User: The chemical problem at this site is a surface made largely of small, greasy side chains with charges around them. The target is a GNAT family N-acetyltransferase from Cardiobacterium, and the binder is a minibinder of 67 residues. On the target's helices, A11, A12, I14, L15, A19, P35, A36, A39 and A40 offer little to grip except shape and apolar contact, while R22, E43 and R44 carry charge. These are the two sequences.

Target: MADLTYRTMTAADILAALALWRSIPGLALDAADEPAALAAFLERNPELSEVALANGNIIATLLCGEDGRRATFYHLAVAEHWRGHGIAHHLLTRAENRLRARGITKMRLLVLGDNALGNAYWPKQGWRQQTELNYYSKSLI

Starting binder: SMSPAEQRQEARELVAELREKMRRLAASGQGGSREFRIYAKLYRAVAAALGEDPAAVERFVEELRRQ

How does the starting binder meet that surface?

Model: With two helices. On helix 1, E10 forms a salt bridge with the target's R22, and L14 rests against L15 and P35. On helix 2, L42 covers P35, A36 and A39, I38 sits over A39, A40 and E43, Y39 meets A36, A45 fits against A11 and A12, and V46 touches L15. R37 and K41 both pair with E43, while R34 lies near R44, a like charge. All of this, the poses and the verdicts on binding alike, comes from computer models and not from experiments.

User: Take E10 on helix 1 first. What does E10A do?

Model: It is predicted to weaken binding greatly, so the working design stays as it is. E10 pairs with the target's R22, and alanine has no charge to offer in return. The model no longer settles on a trustworthy placement, so the new contacts can't be read. Losing the salt bridge is the likely reason.

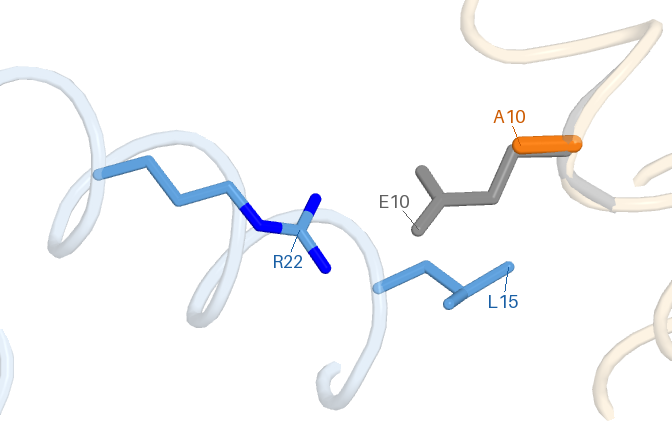
E10A, with the old side chain in gray, the new one in orange and the target's L15 and R22 in blue; the variant is laid onto the earlier design's pose. These views use one predicted model apiece and draw its polar contacts as dashes; the description keeps to bonds found in a majority of the models.

User: The next step is E10V/L42W, which touches both helices. How does it fare?

Model: The calculation strongly disfavors it, and neither change is kept. Valine at 10 can't pair with R22, and tryptophan at 42 is much bulkier than the leucine that lies over the target's P35, A36 and A39. No reliable pose emerges, and the pair can't show how much each change costs.

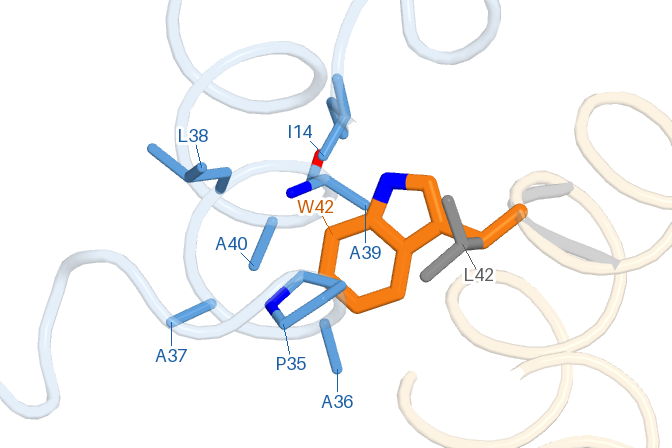
L42W, laid onto the earlier design's pose, with the target's I14, P35, A36, A37, L38, A39 and A40.

User: And R34F/V46T, both on helix 2?

Model: This pair is predicted to strengthen binding by a large margin, and both changes are carried forward. R34 had been close to the target's R44, charge facing like charge. F34 instead lies against A40, E43 and R44, so relief from that repulsion plus new apolar contact may explain the gain. T46 keeps only a light touch on L15, where V46 had rested more firmly. E10 now also leans on L15. The two changes were made together, so their shares remain unknown.

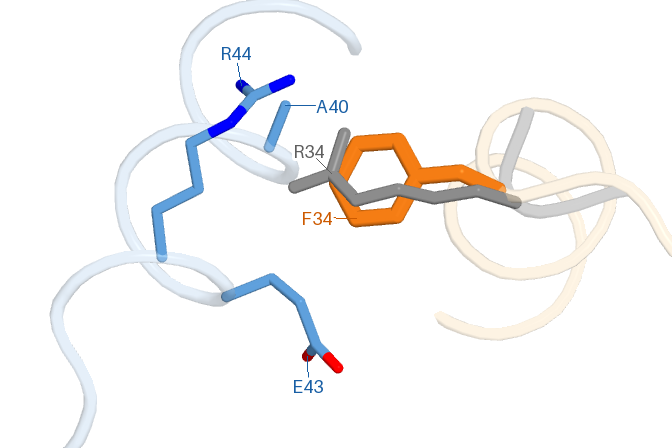
R34F, with the target's A40, E43 and R44.

User: Now Y39W/K41I, again on helix 2. What happens?

Model: The pair is predicted to weaken binding, so the working design keeps Y39 and K41. W39 only brushes the target's A36, which Y39 had met properly. I41 gives up the salt bridge with E43 but still lies against that residue. Nearby, F34 loses its contact with E43 and L42 loses A39. The calculation doesn't say which change is to blame.

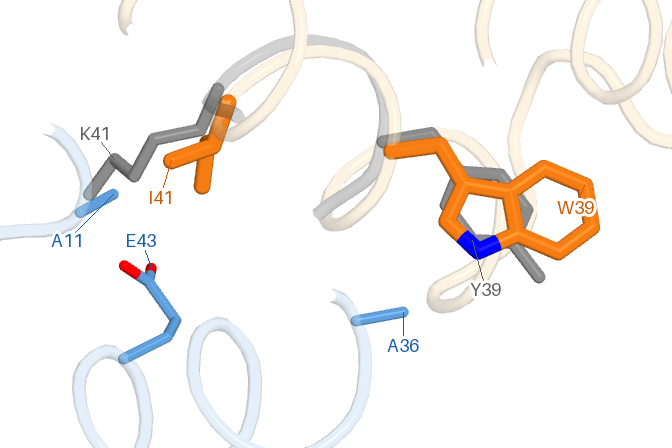
K41I and Y39W, with the target's A11, A36 and E43.

User: What if K41I is made alone, with Y39 left in place?

Model: Alone, it is favored by the calculation, and I41 joins the working design. The salt bridge to the target's E43 is gone, replaced by light contact with A11 and E43. Those contacts don't obviously explain a gain; one possibility is that R37, which still pairs with E43, makes a second positive charge there unnecessary. Set beside the previous step, this result suggests that Y39W was the costly half of that pair.

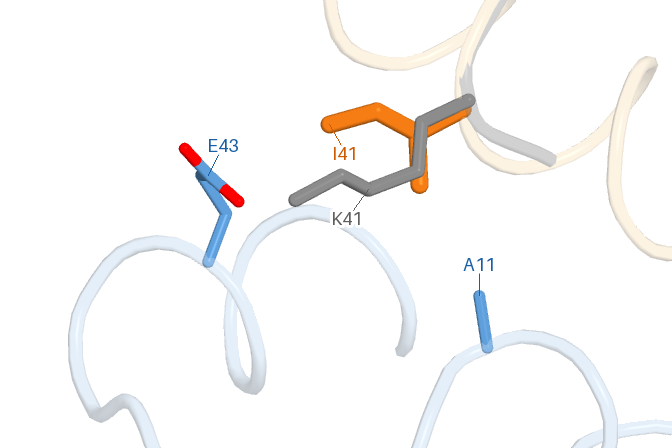
K41I, with the target's A11 and E43.

User: Next is M2Q/A49Q: one change in the loop before helix 1, the other on helix 2. What is the verdict?

Model: Binding is predicted to strengthen, and both glutamines are carried forward. M2 had only a slight contact with the target's R22, and Q2 is much the same, lightly touching A19 and R22. A49 had no lasting contact, whereas the side chain of Q49 hydrogen-bonds to the backbone of A12. That new bond is the clearest candidate for the gain, though the two changes weren't tried separately.

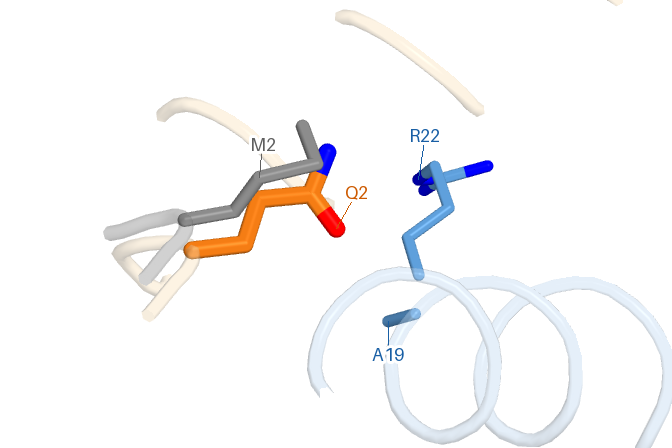
M2Q, with the target's A19 and R22.

User: How about L14K/L42M, one on each helix?

Model: It is disfavored, and heavily, so both leucines stay. L14 lies against the target's L15 and P35, and L42 against P35 and A39. Lysine puts a charge where the surroundings are apolar, which probably hurts. Methionine is still apolar, so its part is harder to judge, and the model finds no dependable pose to consult.

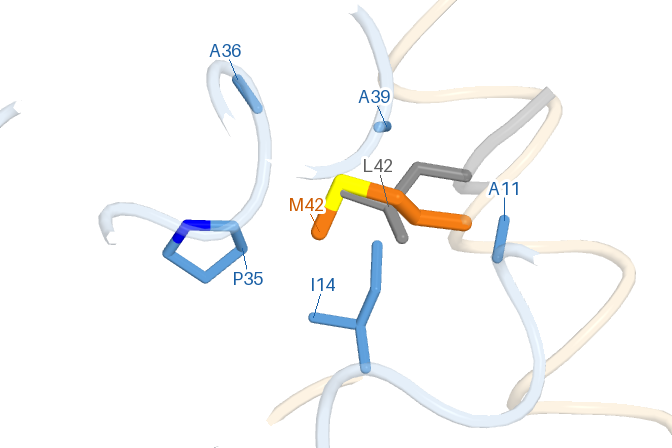
L42M, with the target's A11, I14, P35, A36 and A39.

User: Consider E10R/F34L, then. Does the working design change?

Model: No; this pair is predicted to weaken binding. E10 both pairs with the target's R22 and rests against L15. R10 merely skims L15, and its positive charge can't pair with R22. L34 makes no lasting contact, where F34 had covered A40 and R44. Q2 and Q49 settle more closely on A19 and A12, but that evidently doesn't make up the difference. The cost can't be divided between the two changes.

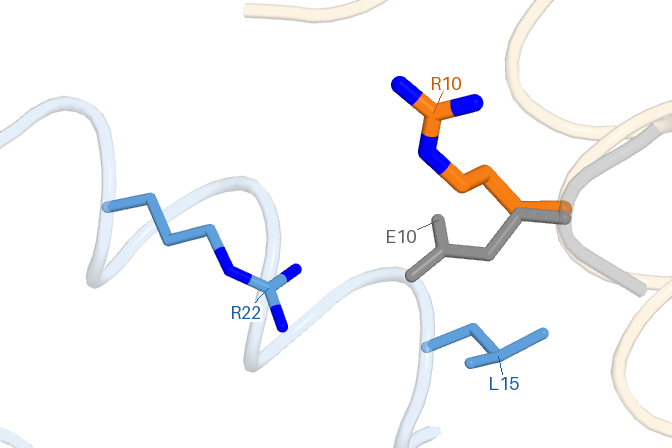
E10R, with the target's L15 and R22.

User: What does E10V/R37Y do?

Model: Weaker binding is the prediction, and E10 and R37 remain. V10 keeps the contact with the target's L15 but not the salt bridge to R22. Y37 still touches E43 and hydrogen-bonds to it, yet it lacks arginine's positive charge. L42 also loses A39. Two salt bridges vanish at once, which fits the result without showing which one matters more.

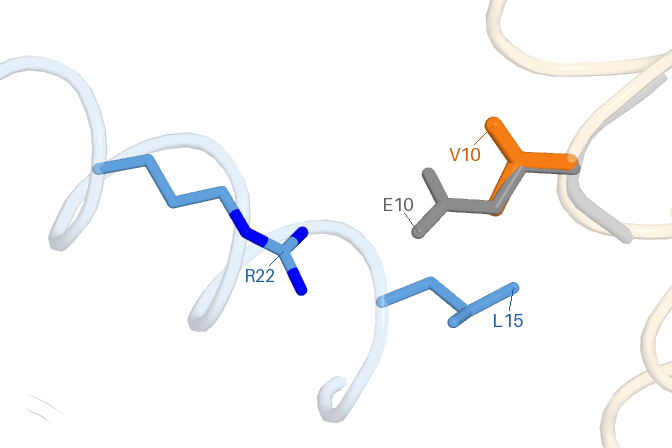
E10V, with the target's L15 and R22.

User: The next pair is E10S/A45M. A45 is the small helix 2 residue facing two target alanines. What comes of it?

Model: The calculation disfavors it by a wide margin, and neither change is kept. S10 makes no lasting contact, so both the salt bridge to R22 and the contact with L15 disappear. M45 still lies against the target's A11 and A12, as A45 did, so the listed contacts show no loss there. The missing charge at 10 is the more visible problem, but the bulk of methionine can't be ruled out.

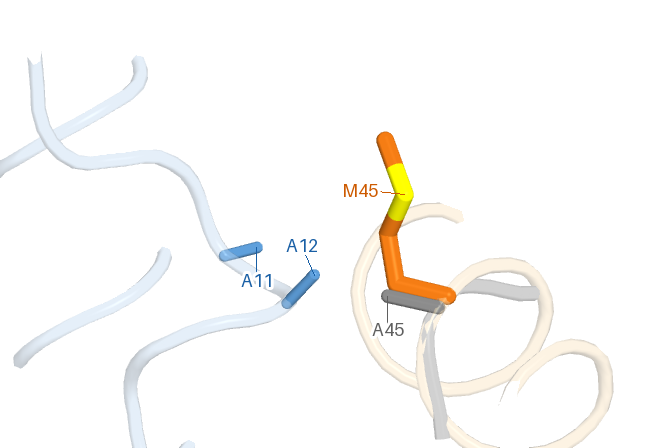
A45M, with the target's A11 and A12.

User: And E10L/L14V, both on helix 1?

Model: A large loss is predicted, and the working design is unchanged. L10 only grazes the target's L15 and R22, without the salt bridge. V14, smaller than leucine, keeps a faint touch on L15 and loses P35. L42 also comes away from A39. Helix 1 seems to lose its hold at both positions, so the blame can't be assigned to one.

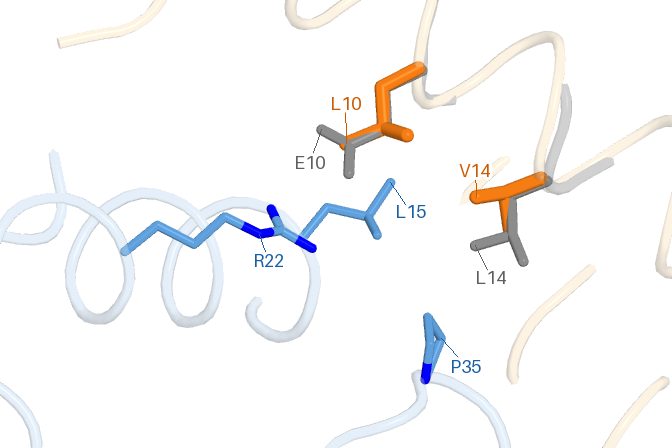
E10L and L14V, with the target's L15, R22 and P35.

User: Now a single change at the binder's own A11, beside E10 on helix 1: A11V. What does it do?

Model: It is predicted to weaken binding, so the binder keeps its alanine. This one is a puzzle: A11 just touches the target's L15, and V11 makes fuller contact with it. The contacts alone would suggest a gain, and they don't explain the loss. More contact at one spot is evidently no guarantee of a better interface.

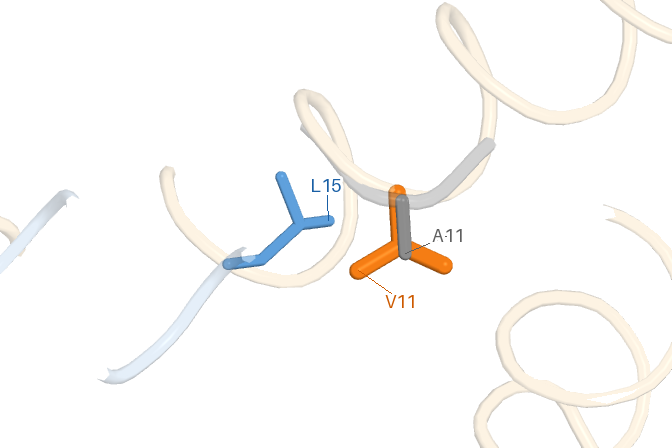
A11V on the binder, with the target's L15.

User: What about E10Y/I38H?

Model: This is strongly disfavored, and E10 and I38 stay. Tyrosine has no negative charge to give the target's R22. I38, on helix 2, lies across A36, A39, A40 and E43, and histidine is more polar than that mostly apolar patch would seem to suit. The predicted pose is too uncertain to read, and the two effects remain tangled.

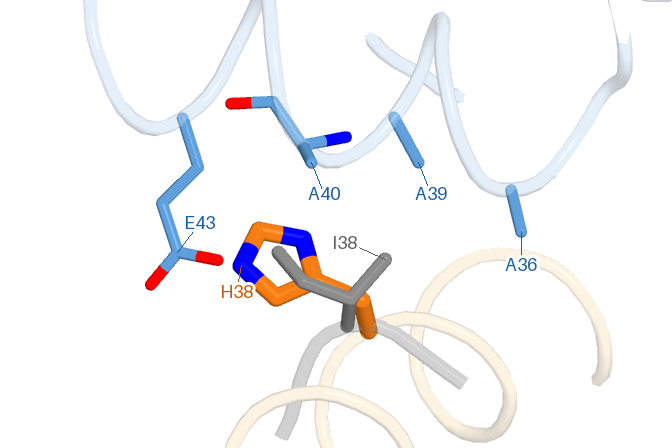
I38H, with the target's A36, A39, A40 and E43.

User: F34K/L42Y comes next, both on helix 2. How does it turn out?

Model: Binding is predicted to weaken greatly, and neither change is adopted. K34 brings a positive charge back beside the target's R44, where F34 had covered A40 and R44. Y42 replaces the leucine against P35 and A39 with something larger and partly polar. The model offers no firm placement, and this step alone doesn't separate the two.

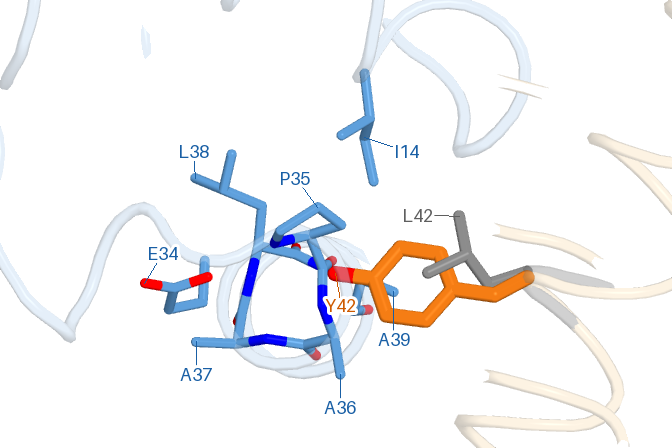
L42Y, laid onto the earlier design's pose, with the target's I14, E34, P35, A36, A37, L38 and A39.

User: Then R37L/A45L?

Model: The calculation comes down heavily against it, so R37 and A45 are retained. L37 can't keep the salt bridge that R37 makes with the target's E43. L45 is larger than the alanine that sits against A11 and A12. Either could be responsible, and without a settled pose the contacts can't decide it.

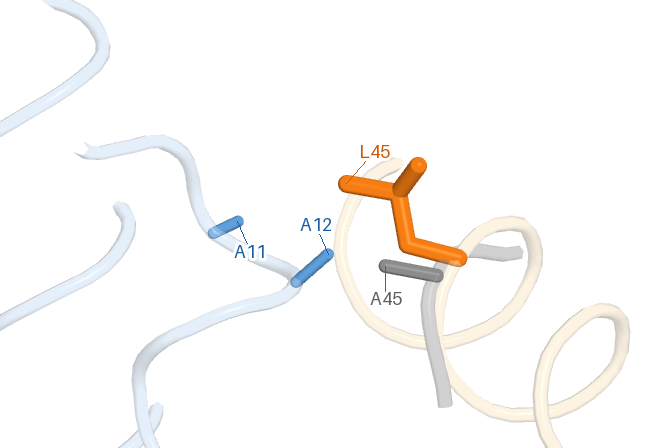
A45L, with the target's A11 and A12.

User: What if L42Y is made by itself, with F34 untouched?

Model: It is still predicted to weaken binding by a large margin, and L42 stays. The change is therefore harmful without any help from F34K, whose own effect remains unknown. L42 lies against the target's P35 and A39, and tyrosine's extra size and hydroxyl group probably suit that apolar spot poorly. Here too, the pose is unreliable.

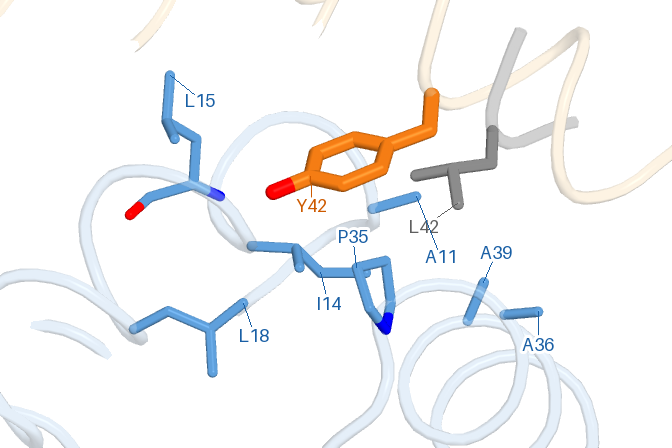
L42Y, with the target's A11, I14, L15, L18, P35, A36 and A39.

User: And L14D/A45I, one change on each helix?

Model: It is disfavored by a wide margin, and neither change is kept. D14 would set a negative charge against the target's L15 and P35, which is the likelier trouble. I45 adds bulk beside A11 and A12, and its share can't be separated. No trustworthy pose is found.

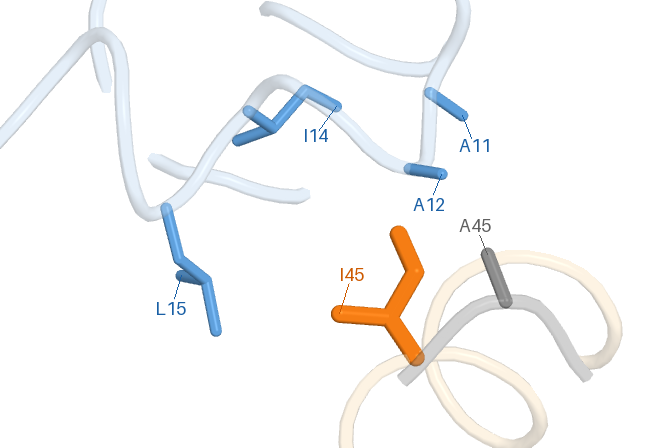
A45I, with the target's A11, A12, I14 and L15.

User: Which design is best overall, then?

Model: The one reached with M2Q/A49Q, which nothing later displaces. It differs from the starting binder by M2Q, R34F, K41I, V46T and A49Q, and it is predicted to bind much more strongly than that binder, with a confidently modelled interface.

Final binder: SQSPAEQRQEARELVAELREKMRRLAASGQGGSFEFRIYAILYRATAAQLGEDPAAVERFVEELRRQ

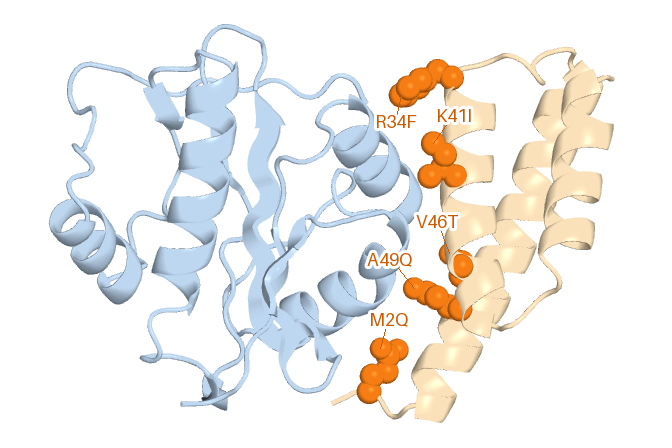
The whole final complex, with the target in pale blue, the binder in pale orange and the side chains that differ from the start as orange spheres.

User: So what does this target want from a binder?

Model: The predictions favor a negative charge at 10, to pair with the target's R22: alanine fails there alone, and every other replacement fails in company. They favor leucine at 42, over P35 and A39. Tyrosine is costly there by itself, while tryptophan and methionine were tried only in losing pairs. Leucine at 14 and isoleucine at 38 also look right for their apolar surroundings, though their replacements were never tested alone.

Near R44, the aromatic F34 looks better than a positive charge, with the caution that R34F arrived together with V46T. R37 appears to be the arginine to keep for E43, while position 41 does better with isoleucine than with lysine. Y39 seems preferable to tryptophan. Q49 offers a useful hydrogen bond to the backbone of A12, though its gain is shared with M2Q.

What to avoid is charge against the apolar patch, loss of the salt bridge to R22 and, more tentatively, extra bulk at 45, where larger side chains were tried only in losing pairs. The binder's A11 is best left small, even though the contacts don't say why.